The target is the bacterial CRISPR-associated endoribonuclease Cas2, whose sequence here may be one domain of the protein: MHPGKQWYLVSYDVREPRRLHKVAQHLKGYGSRMQFSVFRCRLTVRELERLDWELSRILEAEDDLLIVALCSCCLAIMRQRGRKQDWSDEASTYEVI

The binder is an antibody Fv with a heavy and a light chain, each numbered sequentially as shown. Starting design: VH: QVQLVQSGAEVKKPGSSVKVSCKASGGTSNVDSISWVRQAPGQGLEWMGWISAYDDLINYAQKFQGRVIITADESSNTAYMELNSLKSEDTAVYYCAKIELADPDTDDDDDPSLGVIWGQGTMVTVSS VL: DIVLTQTPLSLPVSLGDQASISCRSSQSLPDFLLFNSLHWYLQKPGQSPKLLIYKVSDRYSGVPDRFSGSGSGTDFTLKISRVEAEDLGVYFCSQIGKGARWTFGAGTKLELK

Predicted starting complex, target first:
């Protein structure tokens, strides 16, 4: 839904393994992982505030959180290398065996 | 309406312990995230700690580390704060509080508001 | 840890006066996010604190528009344009930081002259 939603990159550096796991679990509810400590999330302002609130309550003083809003122009010039391709790569997939 | 109802006032001797309860009731309220704050007579507010049952996390203020135990029982929808080795300077009103993000009384595309629900407070008096 | 320093600690007023209460933070606080932002509470005698202003300037539901919050960075102000009897009490600034750590200013007692 384009009106009211925008793309964000969420990057974190969490020093303790249990808190790191909890941060990642919360982020899986909002978006998809791009790299070890980087998620992409498509959020309204309300969802962004809630995510920021939830994550920040888990963090300690030694931990870092960065949330960057991405406009269409930023997305157009974004460079990504590695096995993770574009944003559609996270689409719901499962295989019947 | 969501309410936090705390246990009644207590009078304690120095060296003893107190355990204050905080029960969430009304609406869809719960105790999965509860903060504890105290206020000595005529003094300001002092944060003691916070529990998130949802995230299985507990944080204590450094001043109370080692003396305070905060717990939550989701089945009874009740949170507890236990303060050990009581001294006369622990005489205070003890509050539980629930801090929530809430939508304003407008449509869903507005920014969320901060909501804070306070218990009524529990007076704990420590005297010999 | 963040320290919030309120001034004045006591503010005598007459009804109908404008009142101004200052809160200074030891660190810069955001004014566009709820996390780590500055909030204001009023506590009347024998009552739990009640939220007045959150995120520097946003009035909580039911709070009259004679209350206004302002500021940025480390300096924040709560103003009451025309003090009424129901406004008397102790005002606290506050913020919630990492780990849900909750900081309060020492309070400002708004009282009649």
């Amino acid at each position: 839904m384009h009106p009211g939603k925008q793309w964000y990159l969420v990057s974190y550096d969490v020093r303790e393994p249990r808190r790191l796991h909890k941060v990642a679990q919360h982020l899986k509810g909002y978006g998809s992982r791009m790299q070890f400590s980087v998620f992409r999330c498509r959020l309204t302002v309300r969802e962004l505030e809630r995510l920021d609130w939830e994550l920040s309550r888990i963090l300690e003083a030694e931990d870092d959180l960065l949330i960057v809003a991405l406009c269409s122009c930023c997305l157009a010039i974004m460079r990504q290398r590695g096995r993770k391709q574009d944003w559609s790569d996270e689409a719901s997939t499962y295989e019947v065996i | 309406q969501v309410q936090l109802v705390q246990s009644g006032a207590e009078v304690k001797k120095p060296g003893s312990s107190v355990k204050v309860s905080c029960k969430a009731s009304g609406g869809t309220s719960n105790v999965d995230s509860i903060s504890w704050v105290r206020q000595a007579p005529g003094q300001g507010l002092e944060w003691m700690g916070w529990i998130s049952a949802y995230d299985d996390l507990i944080n204590y203020a450094q001043k109370f580390q080692g003396r305070v135990i905060i717990t939550a029982d989701e089945s009874s929808n009740t949170a507890y704060m236990e303060l050990n080795s009581l001294k006369s300077e622990d005489t205070a009103v003890y509050y539980c509080a629930k801090i929530e993000l809430a939508d304003p009384d407008t449509d869903d595309d507005d920014d969320p508001s901060l909501g804070v629900i306070w218990g009524q407070g529990t007076m704990v008096t420590v005297s010999s | 840890d963040i320290v919030l320093t309120q001034t004045p600690l006591s503010l005598p007023v007459s009804l109908g006066d404008q009142a101004s209460i200052s809160c200074r933070s030891s660190q810069s606080l955001p004014d566009f996010l709820l996390f780590n932002s500055l909030h204001w509470y009023l506590q009347k005698p024998g009552q739990s604190p009640k939220l007045l202003i959150y995120k520097v300037s946003d009035r909580y539901s039911g709070v009259p528009d004679r209350f206004s919050g302002s500021g940025s960075g480390t300096d924040f102000t709560l103003k009451i344009s025309r003090v009424e009897a129901e406004d008397l009490g102790v005002y606290f600034c506050s913020q919630i930081g990492k780990g849900a750590r909750w900081t309060f200013g020492a309070g400002t007692k708004l009282e009649l002259k």

Every structure and every effect on binding described here comes from computer prediction; nothing has been measured.

Trial 1 makes one mutation in the starting design, heavy Asp110Pro. Asp110 lies in the long third loop of the heavy chain, CDR-H3, and has no lasting contact with the target. The mutant is predicted to bind about as well as the starting design, which remains the best design so far. Pro110 makes no lasting contact either, so there is little at this position for the change to disturb.

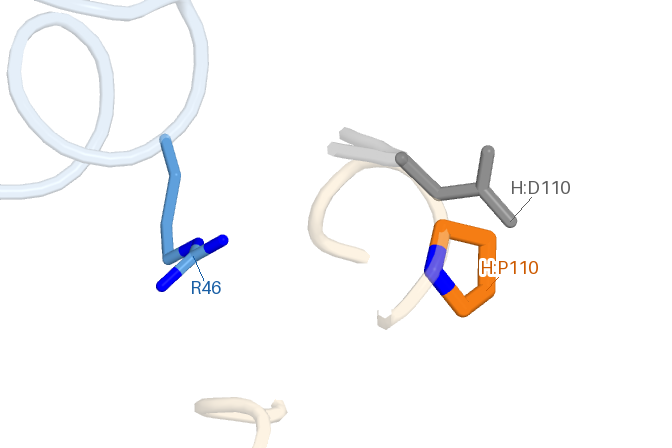
Heavy Asp110Pro near target Arg46, with the old side chain in gray, the new one in orange and the target's residue in blue. These views use one predicted model apiece and draw its polar contacts as dashes; the text follows the consensus of the predictions, so the two can differ.

Trial 2 joins two light-chain mutations, Phe35Leu/Ile96Phe. Phe35, in CDR-L1, packs against target Ser56, while Ile96, in CDR-L3, packs against target Trp53. The pair is predicted to bind far worse, and neither mutation is kept. The model no longer places the mutant reliably, so its new contacts cannot be read. Both positions stay nonpolar, which suggests that the size and shape of these side chains matter as well as their greasiness. The trial cannot say which mutation does the harm.

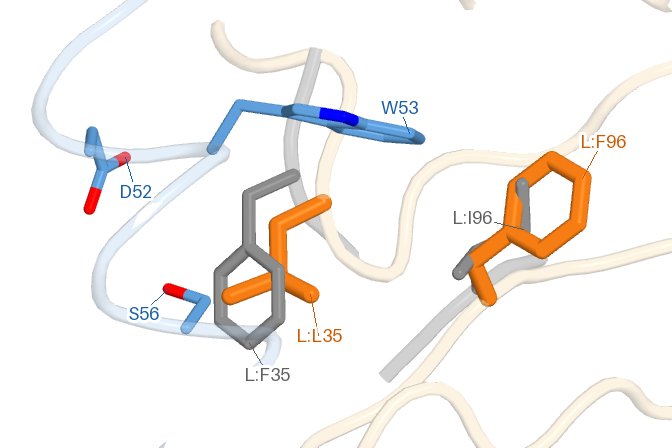
Light Phe35Leu and Ile96Phe, with target Asp52, Trp53 and Ser56.

Trial 3 tests heavy Asn59Val. Asn59 sits in CDR-H2, where it only grazes target Arg57 and Glu60. The mutant is predicted to bind worse, and Asn59 stays. No dependable position emerges for Val59. A plausible reason is that valine offers no polar group to two charged neighbors, though the original contact is slim evidence for a large role.

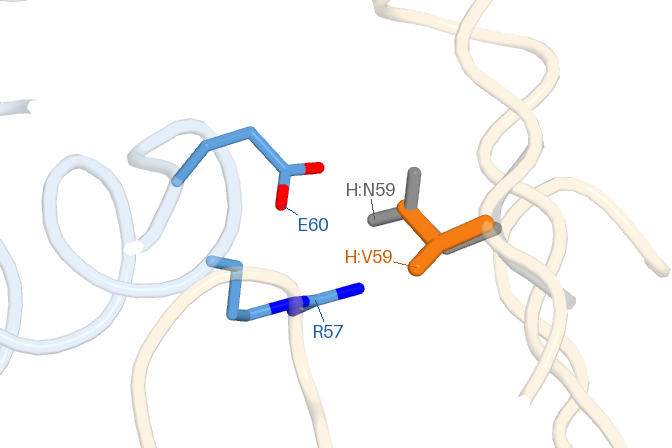
Heavy Asn59Val beside target Arg57 and Glu60.

Trial 4 combines heavy Asp55Asn with light Lys55His. Heavy Asp55, in CDR-H2, hydrogen-bonds to target His26 and packs against His26 and Ile58. Light Lys55, in CDR-L2, forms a salt bridge with target Glu49. Together the mutations are predicted to bind far worse, so both original residues remain. The mutant's placement is too uncertain for its contacts to be read. Asparagine lacks aspartate's negative charge, and histidine is a less dependable positive charge than lysine, so weakened electrostatics may contribute. How the loss divides between the two chains is unknown.

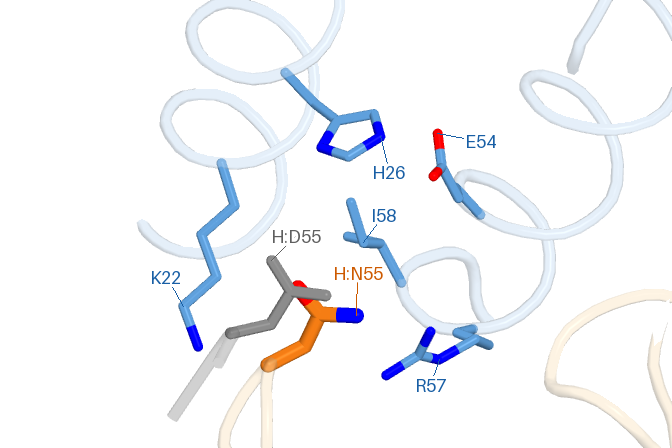
Heavy Asp55Asn, with target Lys22, His26, Glu54, Arg57 and Ile58.

Trial 5 changes heavy Ser33 to aspartate, Ser33Asp. Ser33 belongs to CDR-H1 and hydrogen-bonds to target Arg57. The mutant is predicted to bind better and becomes the best design so far, so Asp33 is carried forward. Asp33 packs against Arg57 and forms a salt bridge with it, while heavy Leu57 gains packing against target Lys22. The likely reason is charge: aspartate offers arginine a full negative partner where serine is merely polar.

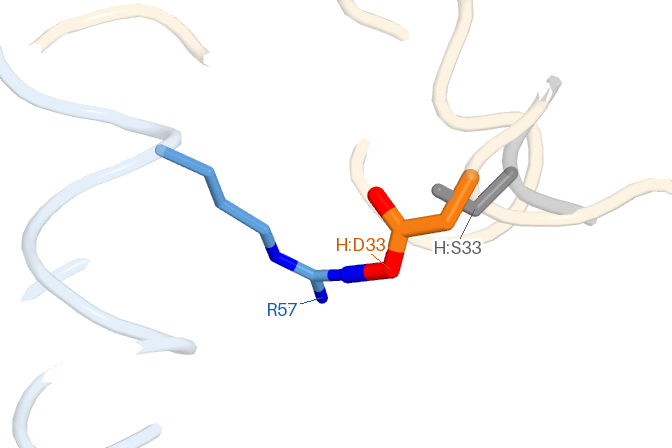
Heavy Ser33Asp facing target Arg57.

Trial 6 returns to CDR-H3 with heavy Asp103Glu/Asp108Trp. In the best design so far, Asp103 lies at the edge of contact with target Arg46 and Arg50. Asp108 packs against Arg46 and hydrogen-bonds to it through its own backbone. The double mutant is predicted to bind far worse and is dropped. Glu103 does form salt bridges with both arginines, and heavy Pro112 now packs against Arg46 and Glu49. Trp108, however, moves to target Pro3, and contacts from CDR-H2 disappear: Tyr54 with His26, Asp55 with Arg57, and Leu57 with Lys22. Bulky tryptophan may be hard to fit where aspartate was, but the trial does not separate the two mutations.

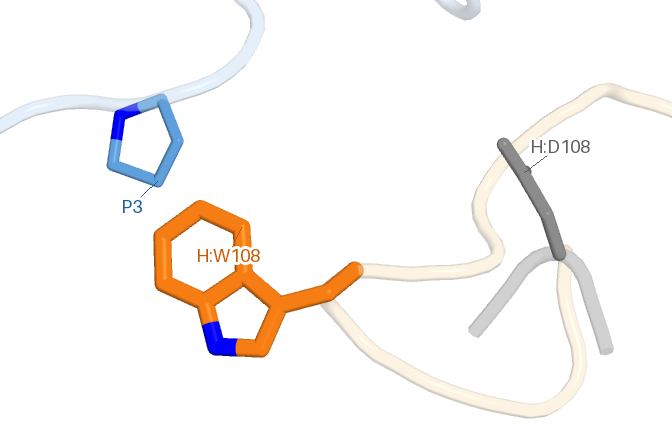
Heavy Asp108Trp near target Pro3, with the old binder laid onto the new pose.

Trial 7 alters two neighbors in CDR-H2, heavy Asp56Tyr/Leu57Phe. Asp56 holds target Arg18 with a salt bridge and a hydrogen bond from its backbone; Leu57 packs against target Lys22 and Ile58. The pair is predicted to bind far worse, leaving the best design so far as it was. The model settles on no trustworthy arrangement for either new side chain. Tyrosine cannot replace aspartate's charge opposite Arg18, which is a likely part of the loss, while the share due to Phe57 stays open.

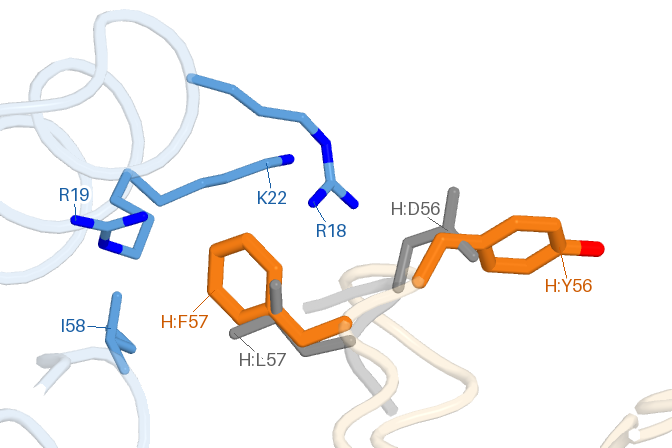
Heavy Asp56Tyr and Leu57Phe, with target Arg18, Arg19, Lys22 and Ile58.

Trial 8 pairs heavy Asp56Ser with light Gly99Arg. Asp56 has the same two links to target Arg18 as before. Gly99, in CDR-L3, forms backbone-to-backbone hydrogen bonds with target Ser56 and Leu59. The combination is predicted to bind worse, and neither mutation is retained. Heavy Ser56 has no lasting contact with the target. Arg99 gains a salt bridge with Glu60 and packs against Ile58 and Glu60, but keeps only the backbone bond to target Ser56. Light Lys98 adds a side-chain hydrogen bond to the backbone of Glu60. Meanwhile, heavy Tyr54 and Asp55 lose their packing on His26, and heavy Leu57 loses Lys22. The missing charge opposite Arg18 probably costs more than the new salt bridge returns, although the trial does not isolate it.

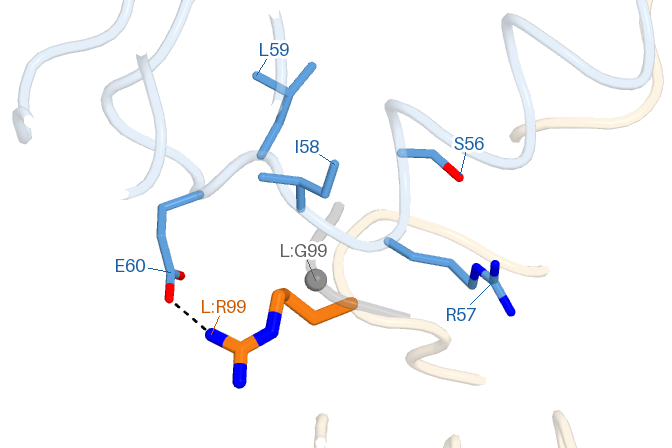
Light Gly99Arg, with target Ser56, Arg57, Ile58, Leu59 and Glu60.

Trial 9 makes heavy Ser52Tyr/Pro104His. Ser52, in CDR-H2, makes slight contact with target Arg57, whereas Pro104, in CDR-H3, packs against target Glu47 and Arg50. The double mutant is predicted to bind far worse and goes no further. Tyr52 makes only slight contact with His26 and Arg57, and His104 does little more than brush Arg46. Heavy Asp55 gains packing on Lys22 but loses both its packing on His26 and its salt bridge with Arg57; Tyr54 also leaves His26. A much larger side chain at position 52 may disturb its neighbors in CDR-H2, but His104 could share the blame.

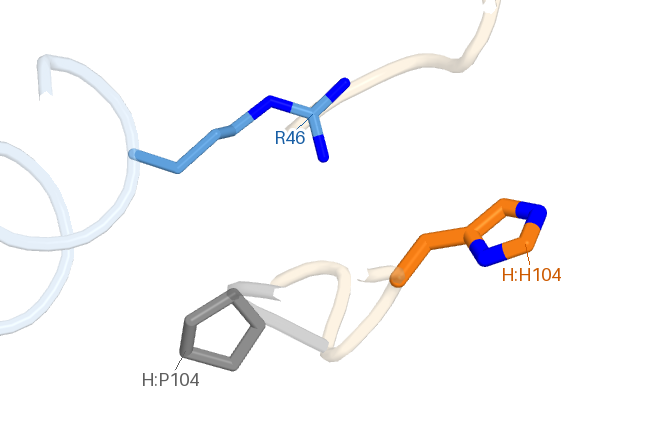
Heavy Pro104His near target Arg46, with the old binder laid onto the new pose.

Trial 10 tests heavy Leu101Phe. Leu101, in CDR-H3, packs against target Arg50 and Trp53 and hydrogen-bonds to Arg50 through its backbone. The mutant is predicted to bind about equally well, so leucine is kept. Phe101 still packs against both target residues, though its backbone bond to Arg50 is gone, as is the one from heavy Asp108 to Arg46. One large nonpolar side chain seems able to stand in for another here, perhaps offsetting the lost bonds.

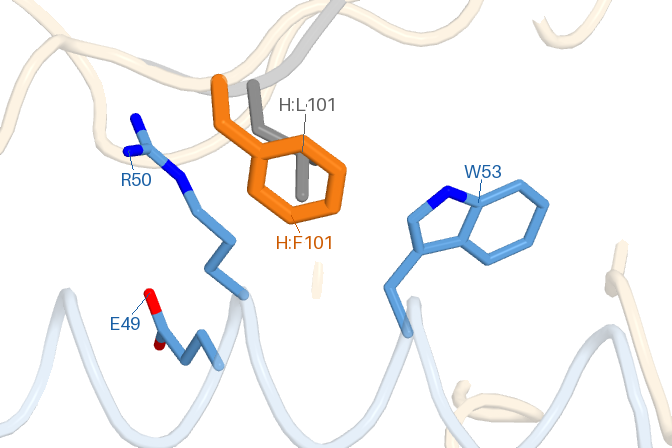
Heavy Leu101Phe, with target Glu49, Arg50 and Trp53.

Trial 11 brings together heavy Ile99Thr and light Phe32Trp. Ile99, in CDR-H3, packs against target Trp53; Phe32, in CDR-L1, just reaches target Glu49. The pair is predicted to bind far worse, and both original residues stay. No believable placement is available to show what the new side chains do. Threonine is smaller and more polar than isoleucine, which may weaken the packing on Trp53, but the effect of Trp32 is not separated from it.

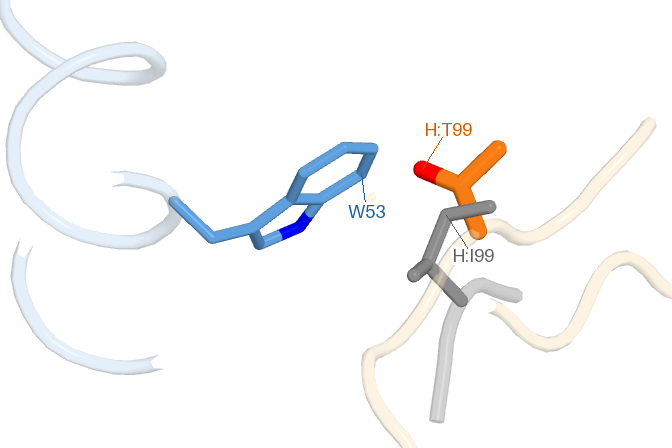
Heavy Ile99Thr beside target Trp53.

Trial 12 changes light Phe35 alone, to lysine: Phe35Lys. Phe35 packs against target Ser56. The mutant is predicted to bind worse, and phenylalanine remains. Lys35 still packs against Ser56, so the listed contacts do not explain the drop. Losing the aromatic ring is one possible cause, and it would also fit the poor result of the earlier pair containing Phe35Leu.

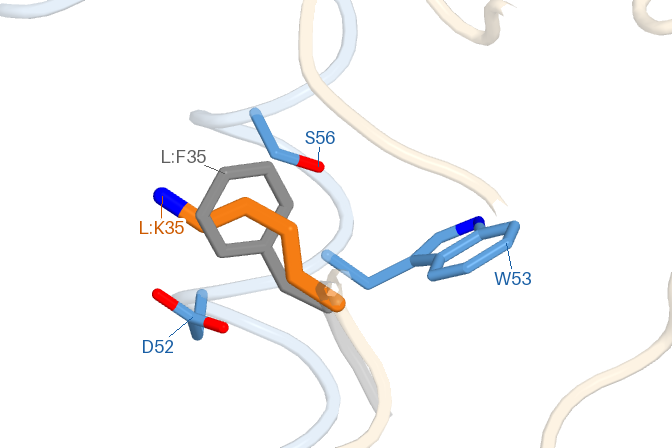
Light Phe35Lys, with target Asp52, Trp53 and Ser56.

Trial 13 examines heavy Pro104Val. Pro104 packs against target Glu47 and Arg50. Predicted binding is essentially unchanged, and the best design so far keeps its proline. Val104 packs against the same two residues, which suggests that a compact nonpolar side chain is enough here.

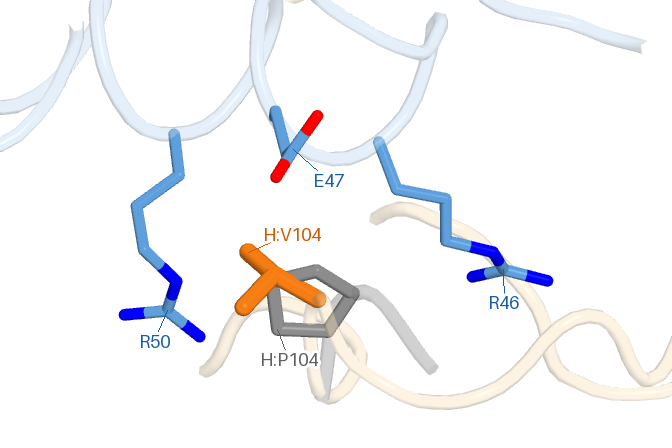
Heavy Pro104Val, with target Arg46, Glu47 and Arg50.

Trial 14 joins heavy Asp111Val with light Pro30Ser. Asp111, in CDR-H3, hydrogen-bonds to target Arg46 through its backbone. Pro30, in CDR-L1, has no lasting contact with the target. The pair is predicted to bind better, and both mutations enter the new best design so far. Val111 keeps the backbone bond, as it can without aspartate's side chain, and Ser30 remains out of contact. Nearby, heavy Thr106 gains packing on Arg46 while heavy Ala102 loses it. These small shifts do not explain the gain, nor do they show which mutation brings it.

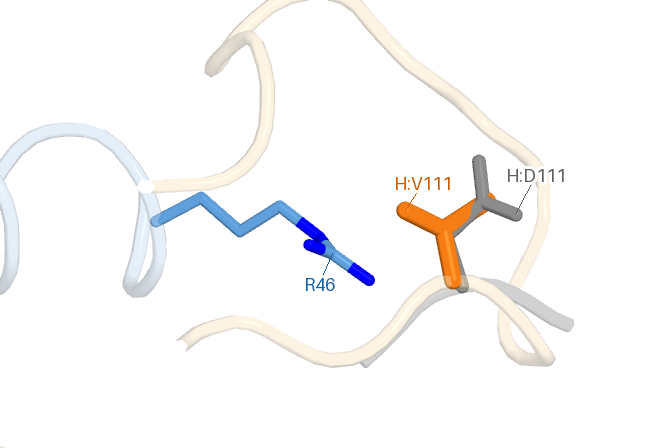
Heavy Asp111Val beside target Arg46.

Trial 15 combines heavy Asp55Asn/Asn59Gln. Asp55 now forms a salt bridge with target Arg57, hydrogen-bonds to and packs against His26, and makes a backbone hydrogen bond to Lys22. Asn59 again only skims Arg57 and Glu60. The double mutant is predicted to bind far worse and is not adopted. Asn55 keeps just the backbone bond to Lys22, while Gln59 gains a hydrogen bond to Glu60. Heavy Asp32 loses its salt bridge with Arg57, and Asp33 its packing there. The missing negative charge at position 55 is the likeliest cause, though Gln59 cannot be cleared.

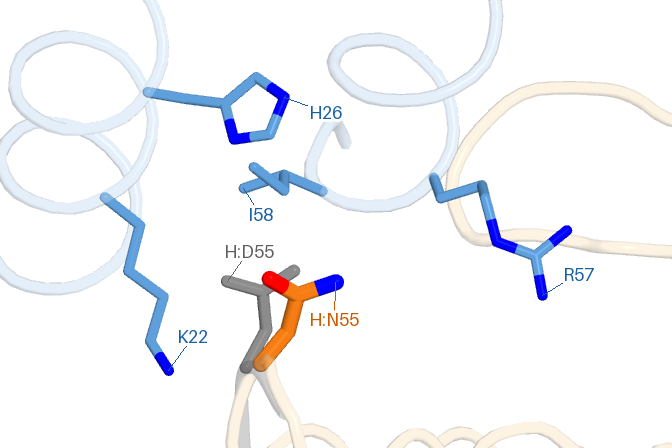
Heavy Asp55Asn, with target Lys22, His26, Arg57 and Ile58.

The overall best is therefore the design from trial 14, which carries heavy Ser33Asp, heavy Asp111Val and light Pro30Ser. It is predicted to bind far better than the starting design, with moderate confidence in its modelled interface. Final design: VH: QVQLVQSGAEVKKPGSSVKVSCKASGGTSNVDDISWVRQAPGQGLEWMGWISAYDDLINYAQKFQGRVIITADESSNTAYMELNSLKSEDTAVYYCAKIELADPDTDDDDVPSLGVIWGQGTMVTVSS VL: DIVLTQTPLSLPVSLGDQASISCRSSQSLSDFLLFNSLHWYLQKPGQSPKLLIYKVSDRYSGVPDRFSGSGSGTDFTLKISRVEAEDLGVYFCSQIGKGARWTFGAGTKLELK

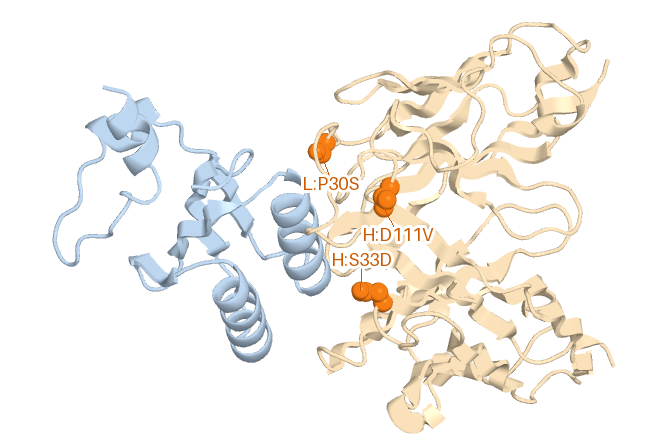
The whole final complex, with the target in pale blue, the binder in pale orange and the side chains that differ from the start as orange spheres.

For this target, the predictions favor negative charge on the heavy chain facing the target's basic residues. Asp32, Asp33 and Asp55 gather around Arg57, and Asp56 meets Arg18. Only Ser33Asp is tested alone; the harm from changing Asp55 or Asp56 always appears alongside a second mutation. Charge is not sufficient in itself, since the added salt bridges of Glu103 and light Arg99 come in designs predicted to be weaker.

Around target Trp53, the predictions favor nonpolar side chains: heavy Ile99 and Leu101, and light Phe35 and Ile96. Position 101 accepts leucine or phenylalanine, whereas light Phe35 is best left aromatic. Heavy position 104 suits a compact nonpolar residue, proline or valine. Heavy Leu57 packs against Lys22 and Ile58 and is best left alone, though its one replacement is tested only in a pair.

On the light chain, positive charge suits the acidic patch: Lys55 pairs with Glu49, and Arg101 with Glu60. Gly99 contributes through its backbone, so a side chain there needs caution. In CDR-H3, several contacts with Arg46 and Arg50 also come from the backbone, which may leave some freedom in side chains such as that of residue 111, provided the loop keeps its place. The changes to avoid are those that strip charge from the CDR-H2 aspartates, put polar or charged groups in the packing around Trp53, or force bulk into positions such as heavy 52 and 108, where the evidence is suggestive but comes only from paired mutations.